# Fitting a nanobody to a DUF2262 protein

How should a binder meet a surface that mixes acidic side chains with hydrophobic ones? Carboxylates are costly to take out of water unless they find polar partners, while the nonpolar groups beside them benefit from being covered. A site built largely from β-strands poses this problem on our target, a DUF2262 domain-containing protein from Myroides.

Target sequence: MTITVKDFEVADYDQDVLQMDLAHGEEEITIAIHNMDDNLEGLLADVNTIVSDLQAFDQRGKRLIVDELYDAYCEDGSITDEAFMQGLNLISLYFTGDTAVEFMYEGGDLFGGHFLTIEMANGQFDDGVCIDG

Starting nanobody (VHH): QVQLQESGGGLVQAGGSLRLSCKASGIKISRSIMTWYRQAPGKERELVALISSRGYTNTVDSVKGRFTISRDNVQNTVYLEMNNLKPEDTAVYYCNARVPPERPEYWGQGTQVTVSS

All structures and effects on binding here are a prediction model's informed guesses, not measurements. Residues are numbered sequentially along each chain, not by an antibody scheme. Each variant is made from the best design so far.

## P100→S

Would the P100→S variant, edited in CDR3, be predicted to bind less well than the starting design?

Result: No, about as well, so proline stays. Binder P100 rests on target I91, M104 and F115, and serine keeps only M104. The pose shifts, and binder P101 leaves target A32 and Y94 while binder R31 gains polar contacts with target E28 and T30. These changes may offset each other.

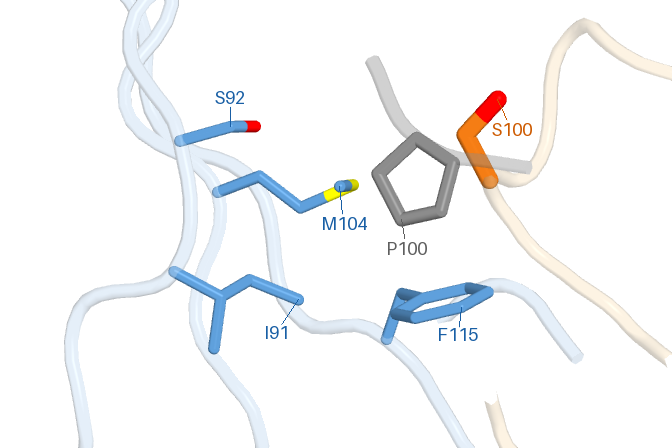
P100→S, with the old side chain in gray, the new one in orange, and target I91, S92, M104 and F115 in blue. The close-ups each come from a single predicted structure, whose polar contacts are dashed; only those that persist from model to model count as bonds in the text.

## Y56→G

Would Y56→G, in CDR2, be expected to raise or lower binding?

Result: Neither; it likely leaves binding unchanged, and tyrosine stays. Binder Y56 hydrogen-bonds to target N89 and lies against target G108, whereas glycine makes no lasting contact. The ring seems to contribute little in this design.

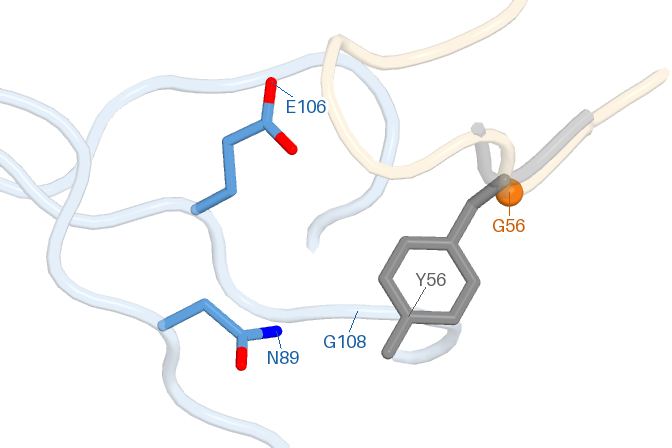
Y56→G beside target N89, E106 and G108.

## E102→V

Does E102→V, in the binder's CDR3, compromise predicted binding?

Result: No, it is an improvement, and we carry it forward. The glutamate touches target Y13 and Y94 and hydrogen-bonds to the latter, but its negative charge sits near target D14. Valine gives up the hydrogen bond, keeps both tyrosines and adds target V17. Relieving repulsion while covering nonpolar surface probably helps, as may new salt bridges from binder R31 and R54 to target E28 and E27, respectively.

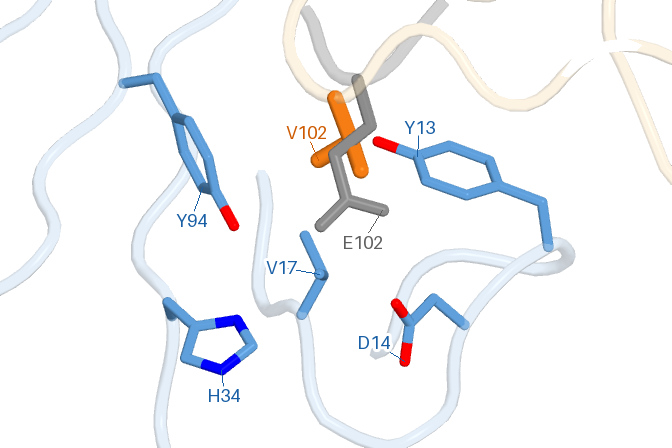
Binder E102→V among target Y13, D14, V17, H34 and Y94.

## R54→V

Going by the prediction, would we regret ordering R54→V in CDR2?

Result: Not really; computed binding is about the same, and arginine stays. Binder R54 forms a salt bridge with target E27 and hydrogen bonds to target E28, L90 and E106. Valine simply leans on target N89 and E106. Perhaps arginine's polar bonds only just repay the cost of shedding water.

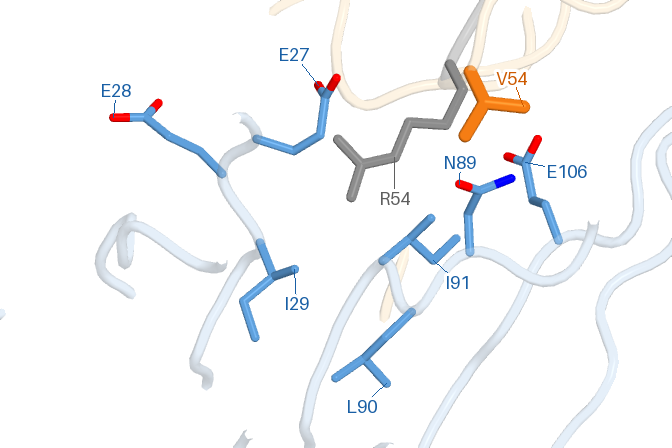
R54→V near target E27, E28, N89, L90 and E106.

## V99→M

Does V99→M, in CDR3, leave predicted binding unchanged?

Result: No, it goes down, so we keep valine. Both side chains sit against target Y13, and the contacts do not explain the loss.

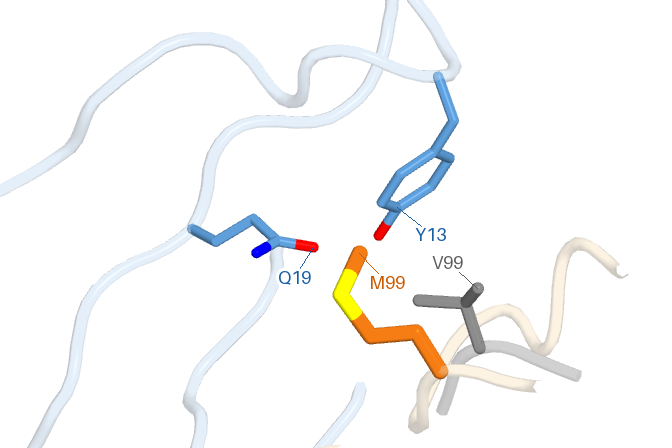
V99→M beside target Y13 and Q19.

## S53→L

Would the S53→L variant, edited in CDR2, be expected to bind less well than the best design so far?

Result: No, about as well, and serine stays. Binder S53 hydrogen-bonds to target E106 through both backbone and side chain. Leucine keeps the backbone bond and trades the other for contact with target I91 and F115, while binder R54 loses touch with target I91. The exchange appears roughly even.

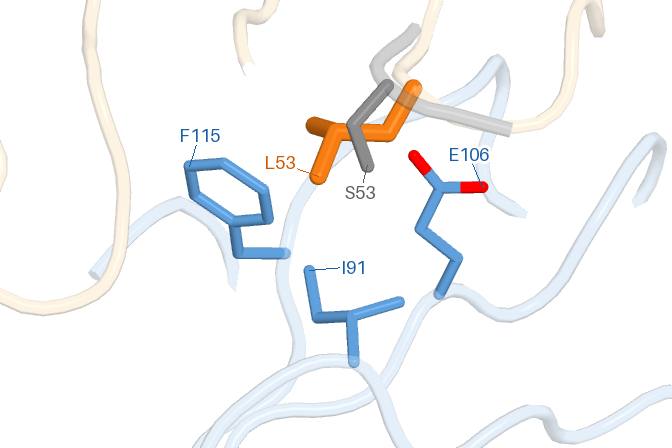
S53→L with target I91, E106 and F115.

## R98→L

Would R98→L, in CDR3, be expected to raise or lower binding?

Result: Raise it, most likely, and the edit is kept. Binder R98 forms a salt bridge with target D132 in the starting design, but by now it only grazes target F115, D132 and G133. Leucine settles against target F115. A nonpolar side chain on that ring plausibly offers more than a charge without a steady partner.

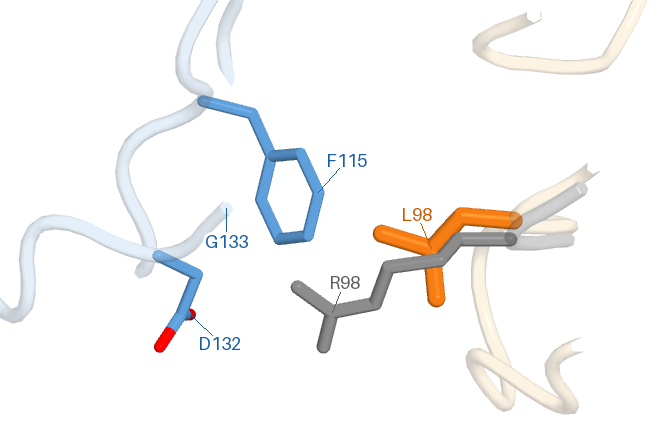
R98→L near target F115, D132 and G133.

## S53→I

Does S53→I compromise modelled binding relative to the best design so far?

Result: No, it improves it, and isoleucine goes forward. The backbone hydrogen bond to target E106 survives, and serine's side-chain bond gives way to contact with target I91. Leucine makes a similar trade without benefit, so hydrophobicity alone is an incomplete explanation. The β-branched shape may fit better, although the two variants also differ at binder position 98.

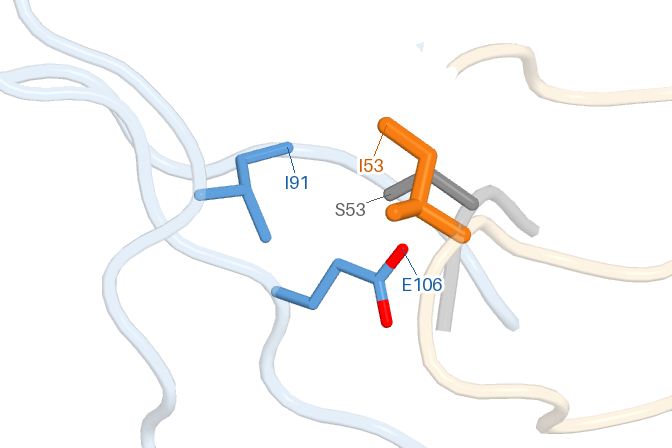
S53→I beside target I91 and E106.

## Y56→L and Y106→W

Would we expect to regret ordering Y56→L in CDR2 together with Y106→W in CDR3?

Result: Probably; predicted binding gets worse, and neither edit is kept. Binder Y56 now spans target G108, D109, G112 and G113, and leucine reaches only the first two. Binder W106 rests on target Y13, which the tyrosine only brushes, and binder K28 loses its salt bridge to target D21. Reduced coverage of the glycines may matter, but Y56→G is tolerated earlier, and we cannot blame either edit alone.

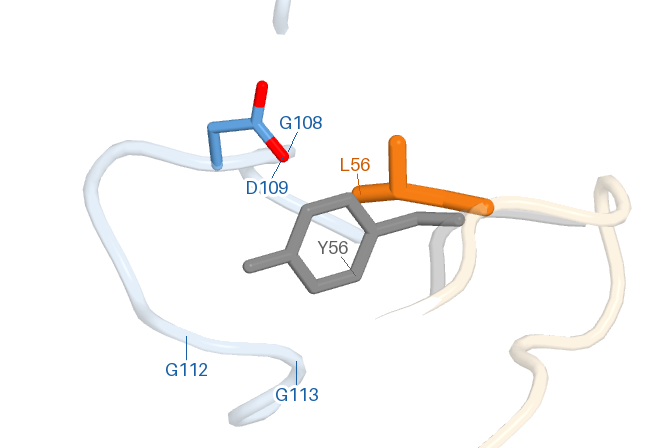
Y56→L against target G108, D109, G112 and G113.

## R54→T

Does R54→T leave computed binding unchanged?

Result: Yes, essentially, so arginine remains. Threonine loses arginine's hydrogen bonds to the backbone of target E28 and L90, but keeps the backbone bond to target E106 and adds another bond to that residue. A long, positive side chain seems dispensable here.

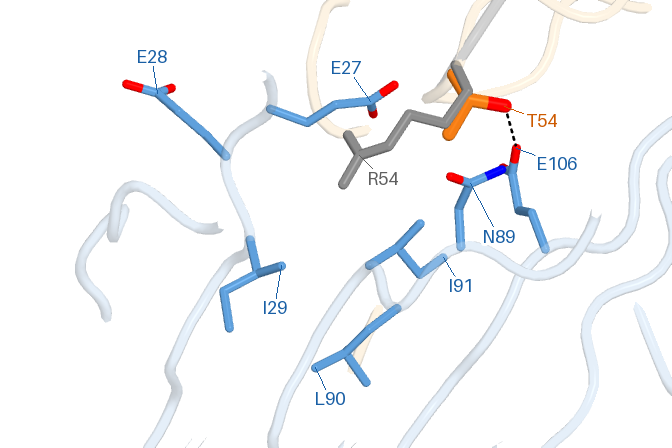
R54→T near target E27, E28, N89, L90 and E106.

## P101→F

Would the P101→F variant, edited in CDR3, be predicted to bind less well than the best design so far?

Result: Yes, far less well, and proline stays. Binder P101 nestles among target T30, A32, S92 and Y94. Phenylalanine leaves the first two and reaches target L93 and M104. Its neighbours suffer too: binder V102 loses target V17 and Y94, and binder R103 loses its salt bridge to target E102. The bulky ring, or the loss of proline's rigidity, probably unseats this stretch of the loop.

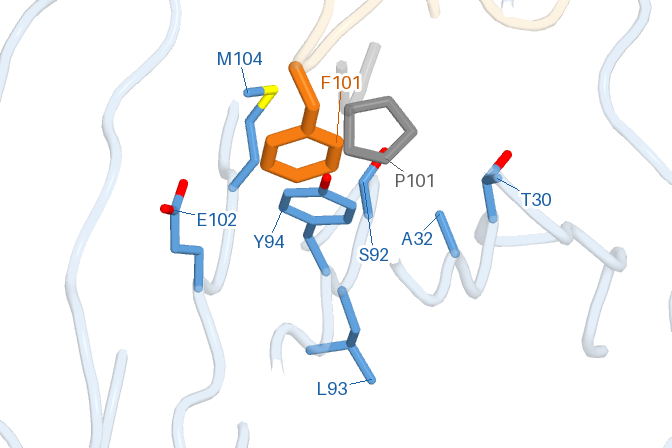
P101→F among target T30, A32, S92, L93, Y94 and M104.

## R54→Y

Would R54→Y be expected to raise or lower binding?

Result: Neither, most likely, and again arginine stays. Tyrosine preserves much of arginine's footprint, including hydrogen bonds to target L90 and E106, but drops the one to target E28. With valine, threonine and tyrosine all matching arginine, this position looks permissive.

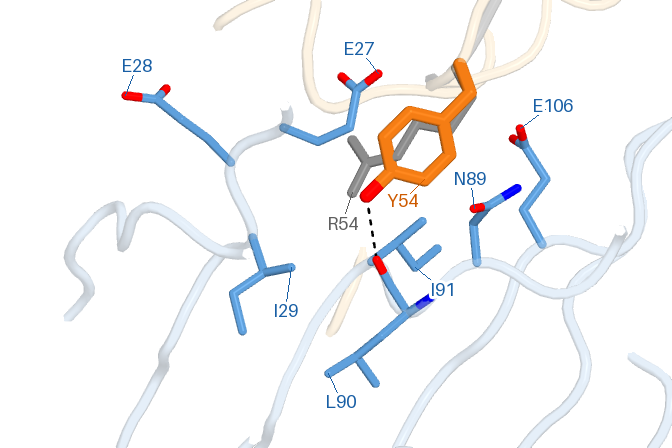
R54→Y near target E27, N89, L90, I91 and E106.

## P100→S

Does P100→S compromise predicted binding in a binder that now carries I53, L98 and V102?

Result: No, it is an improvement, and we keep it. Proline here touches only target M104, whereas serine hydrogen-bonds to target S92 and contacts target F115. Binder V2 and I27 also reach target Y13, and binder R31 pairs with target E9. The same edit is neutral in the starting design, perhaps because there proline has more to lose and serine finds no hydrogen bond to the target.

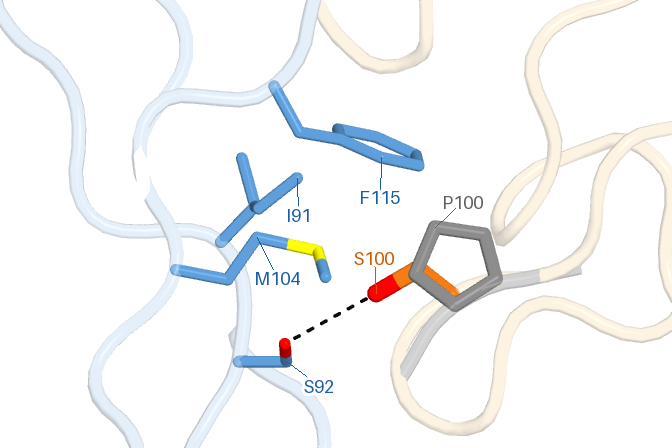
P100→S with target I91, S92, M104 and F115.

## Y56→N and S100→Y

Would the prediction make us regret ordering Y56→N with S100→Y?

Result: Probably; computed binding gets far worse, and both edits are dropped. Binder N56 merely skims target E106 and G108, where tyrosine covers target G108, D109 and G112. Binder Y100 meets target M104 but loses serine's contacts with target S92 and F115. Binder I53 also comes away from target I91 and F115. This variant alone cannot tell us which edit does the damage.

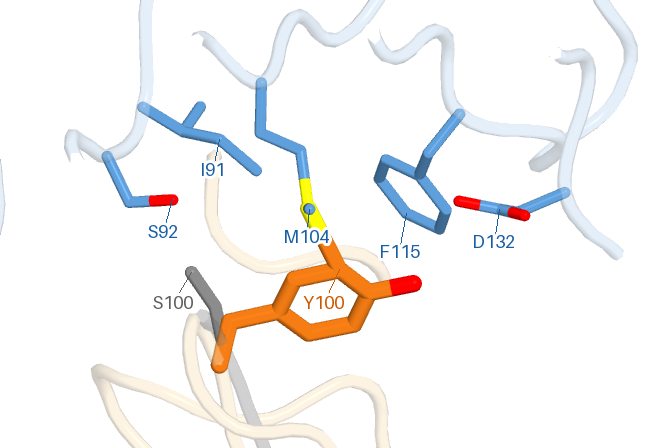
S100→Y among target I91, S92, M104, F115 and D132.

## S100→Y

Does S100→Y on its own leave predicted binding unchanged?

Result: No, it goes down sharply, and serine stays. Tyrosine again exchanges target S92 and F115 for M104, and binder I53 loses target F115. This edit is thus enough for a large predicted loss without Y56→N. The ring is probably too large to sit here without disturbing its neighbours.

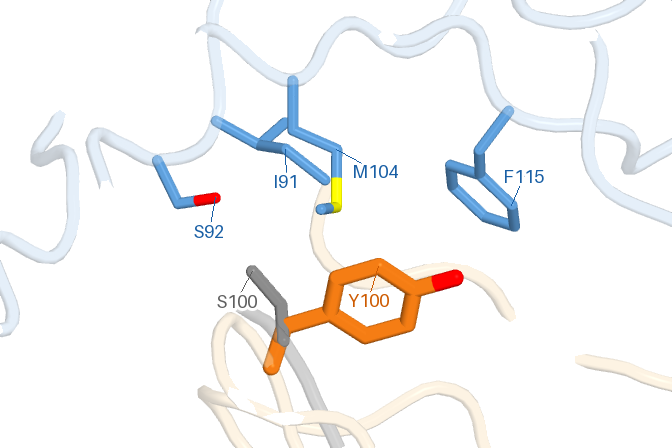
S100→Y with target I91, S92, M104 and F115.

## I53→V and S100→L

Would the variant with I53→V and S100→L be expected to bind less well than the best design so far?

Result: No, it is predicted to bind better, and both edits are kept. Binder V53 holds on to target I91 and the backbone bond to target E106, but releases target F115. Binder L100 gives up the hydrogen bond to target S92 and covers both target M104 and F115. The pair may share this hydrophobic patch more comfortably, though neither edit can be credited separately.

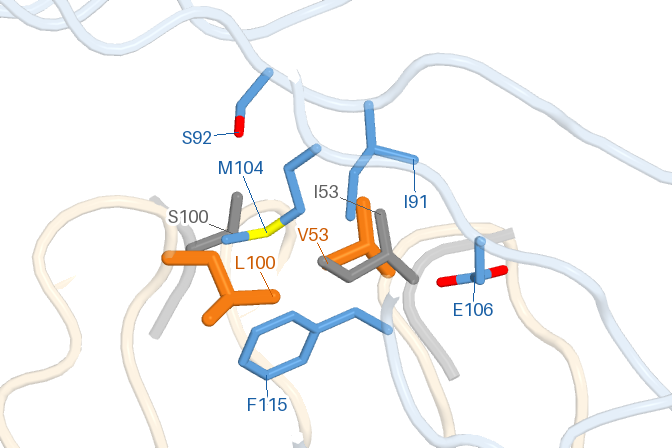
S100→L and I53→V with target I91, S92, M104, E106 and F115.

## The resulting design

That last variant is the best overall. It differs from the start by S53→V, R98→L, P100→L and E102→V, and is predicted to bind far better, with a confidently modelled interface.

Final sequence: QVQLQESGGGLVQAGGSLRLSCKASGIKISRSIMTWYRQAPGKERELVALISVRGYTNTVDSVKGRFTISRDNVQNTVYLEMNNLKPEDTAVYYCNALVLPVRPEYWGQGTQVTVSS

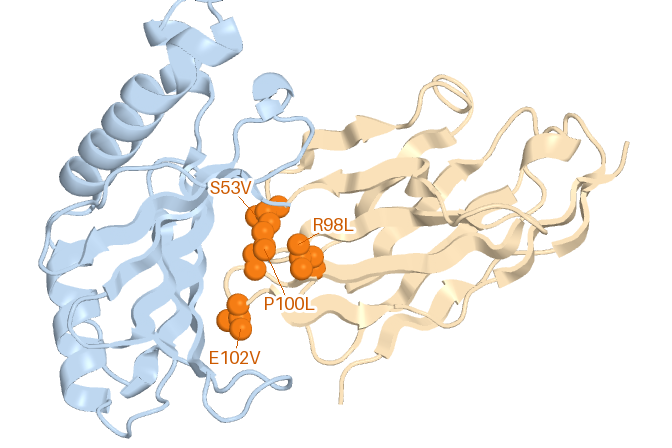
The whole final complex, with the target in pale blue, the binder in pale orange and the side chains that differ from the start as orange spheres.

## What does this target want from a binder?

Despite the site's acidity, the predictions favor modestly sized nonpolar side chains over its hydrophobic residues. In CDR3, that means binder L100 on target M104 and F115, binder P101 on target A32, S92 and Y94, and binder V102 on target Y13, V17 and Y94. Binder V99 and P104 also lie against target Y13. Leucine is preferred to arginine at binder position 98, although its contact with target F115 is absent from the final model.

In CDR2, the predictions favor a β-branched hydrophobic residue at position 53, touching target I91 and keeping the backbone bond to target E106. Binder position 54 accepts varied chemistry, and no variant that replaces binder Y56 does better. Polar contacts complete the modelled interface: binder K28 and R31 pair with target E9 and D21, binder R103 with target E102, and binder S52 with target E106, though no edit tests them.

The predictions argue against an acid at binder position 102, near target D14, and against methionine at binder position 99. Above all, they disfavor bulky aromatic rings in the middle of CDR3, namely tyrosine at 100 and phenylalanine at 101.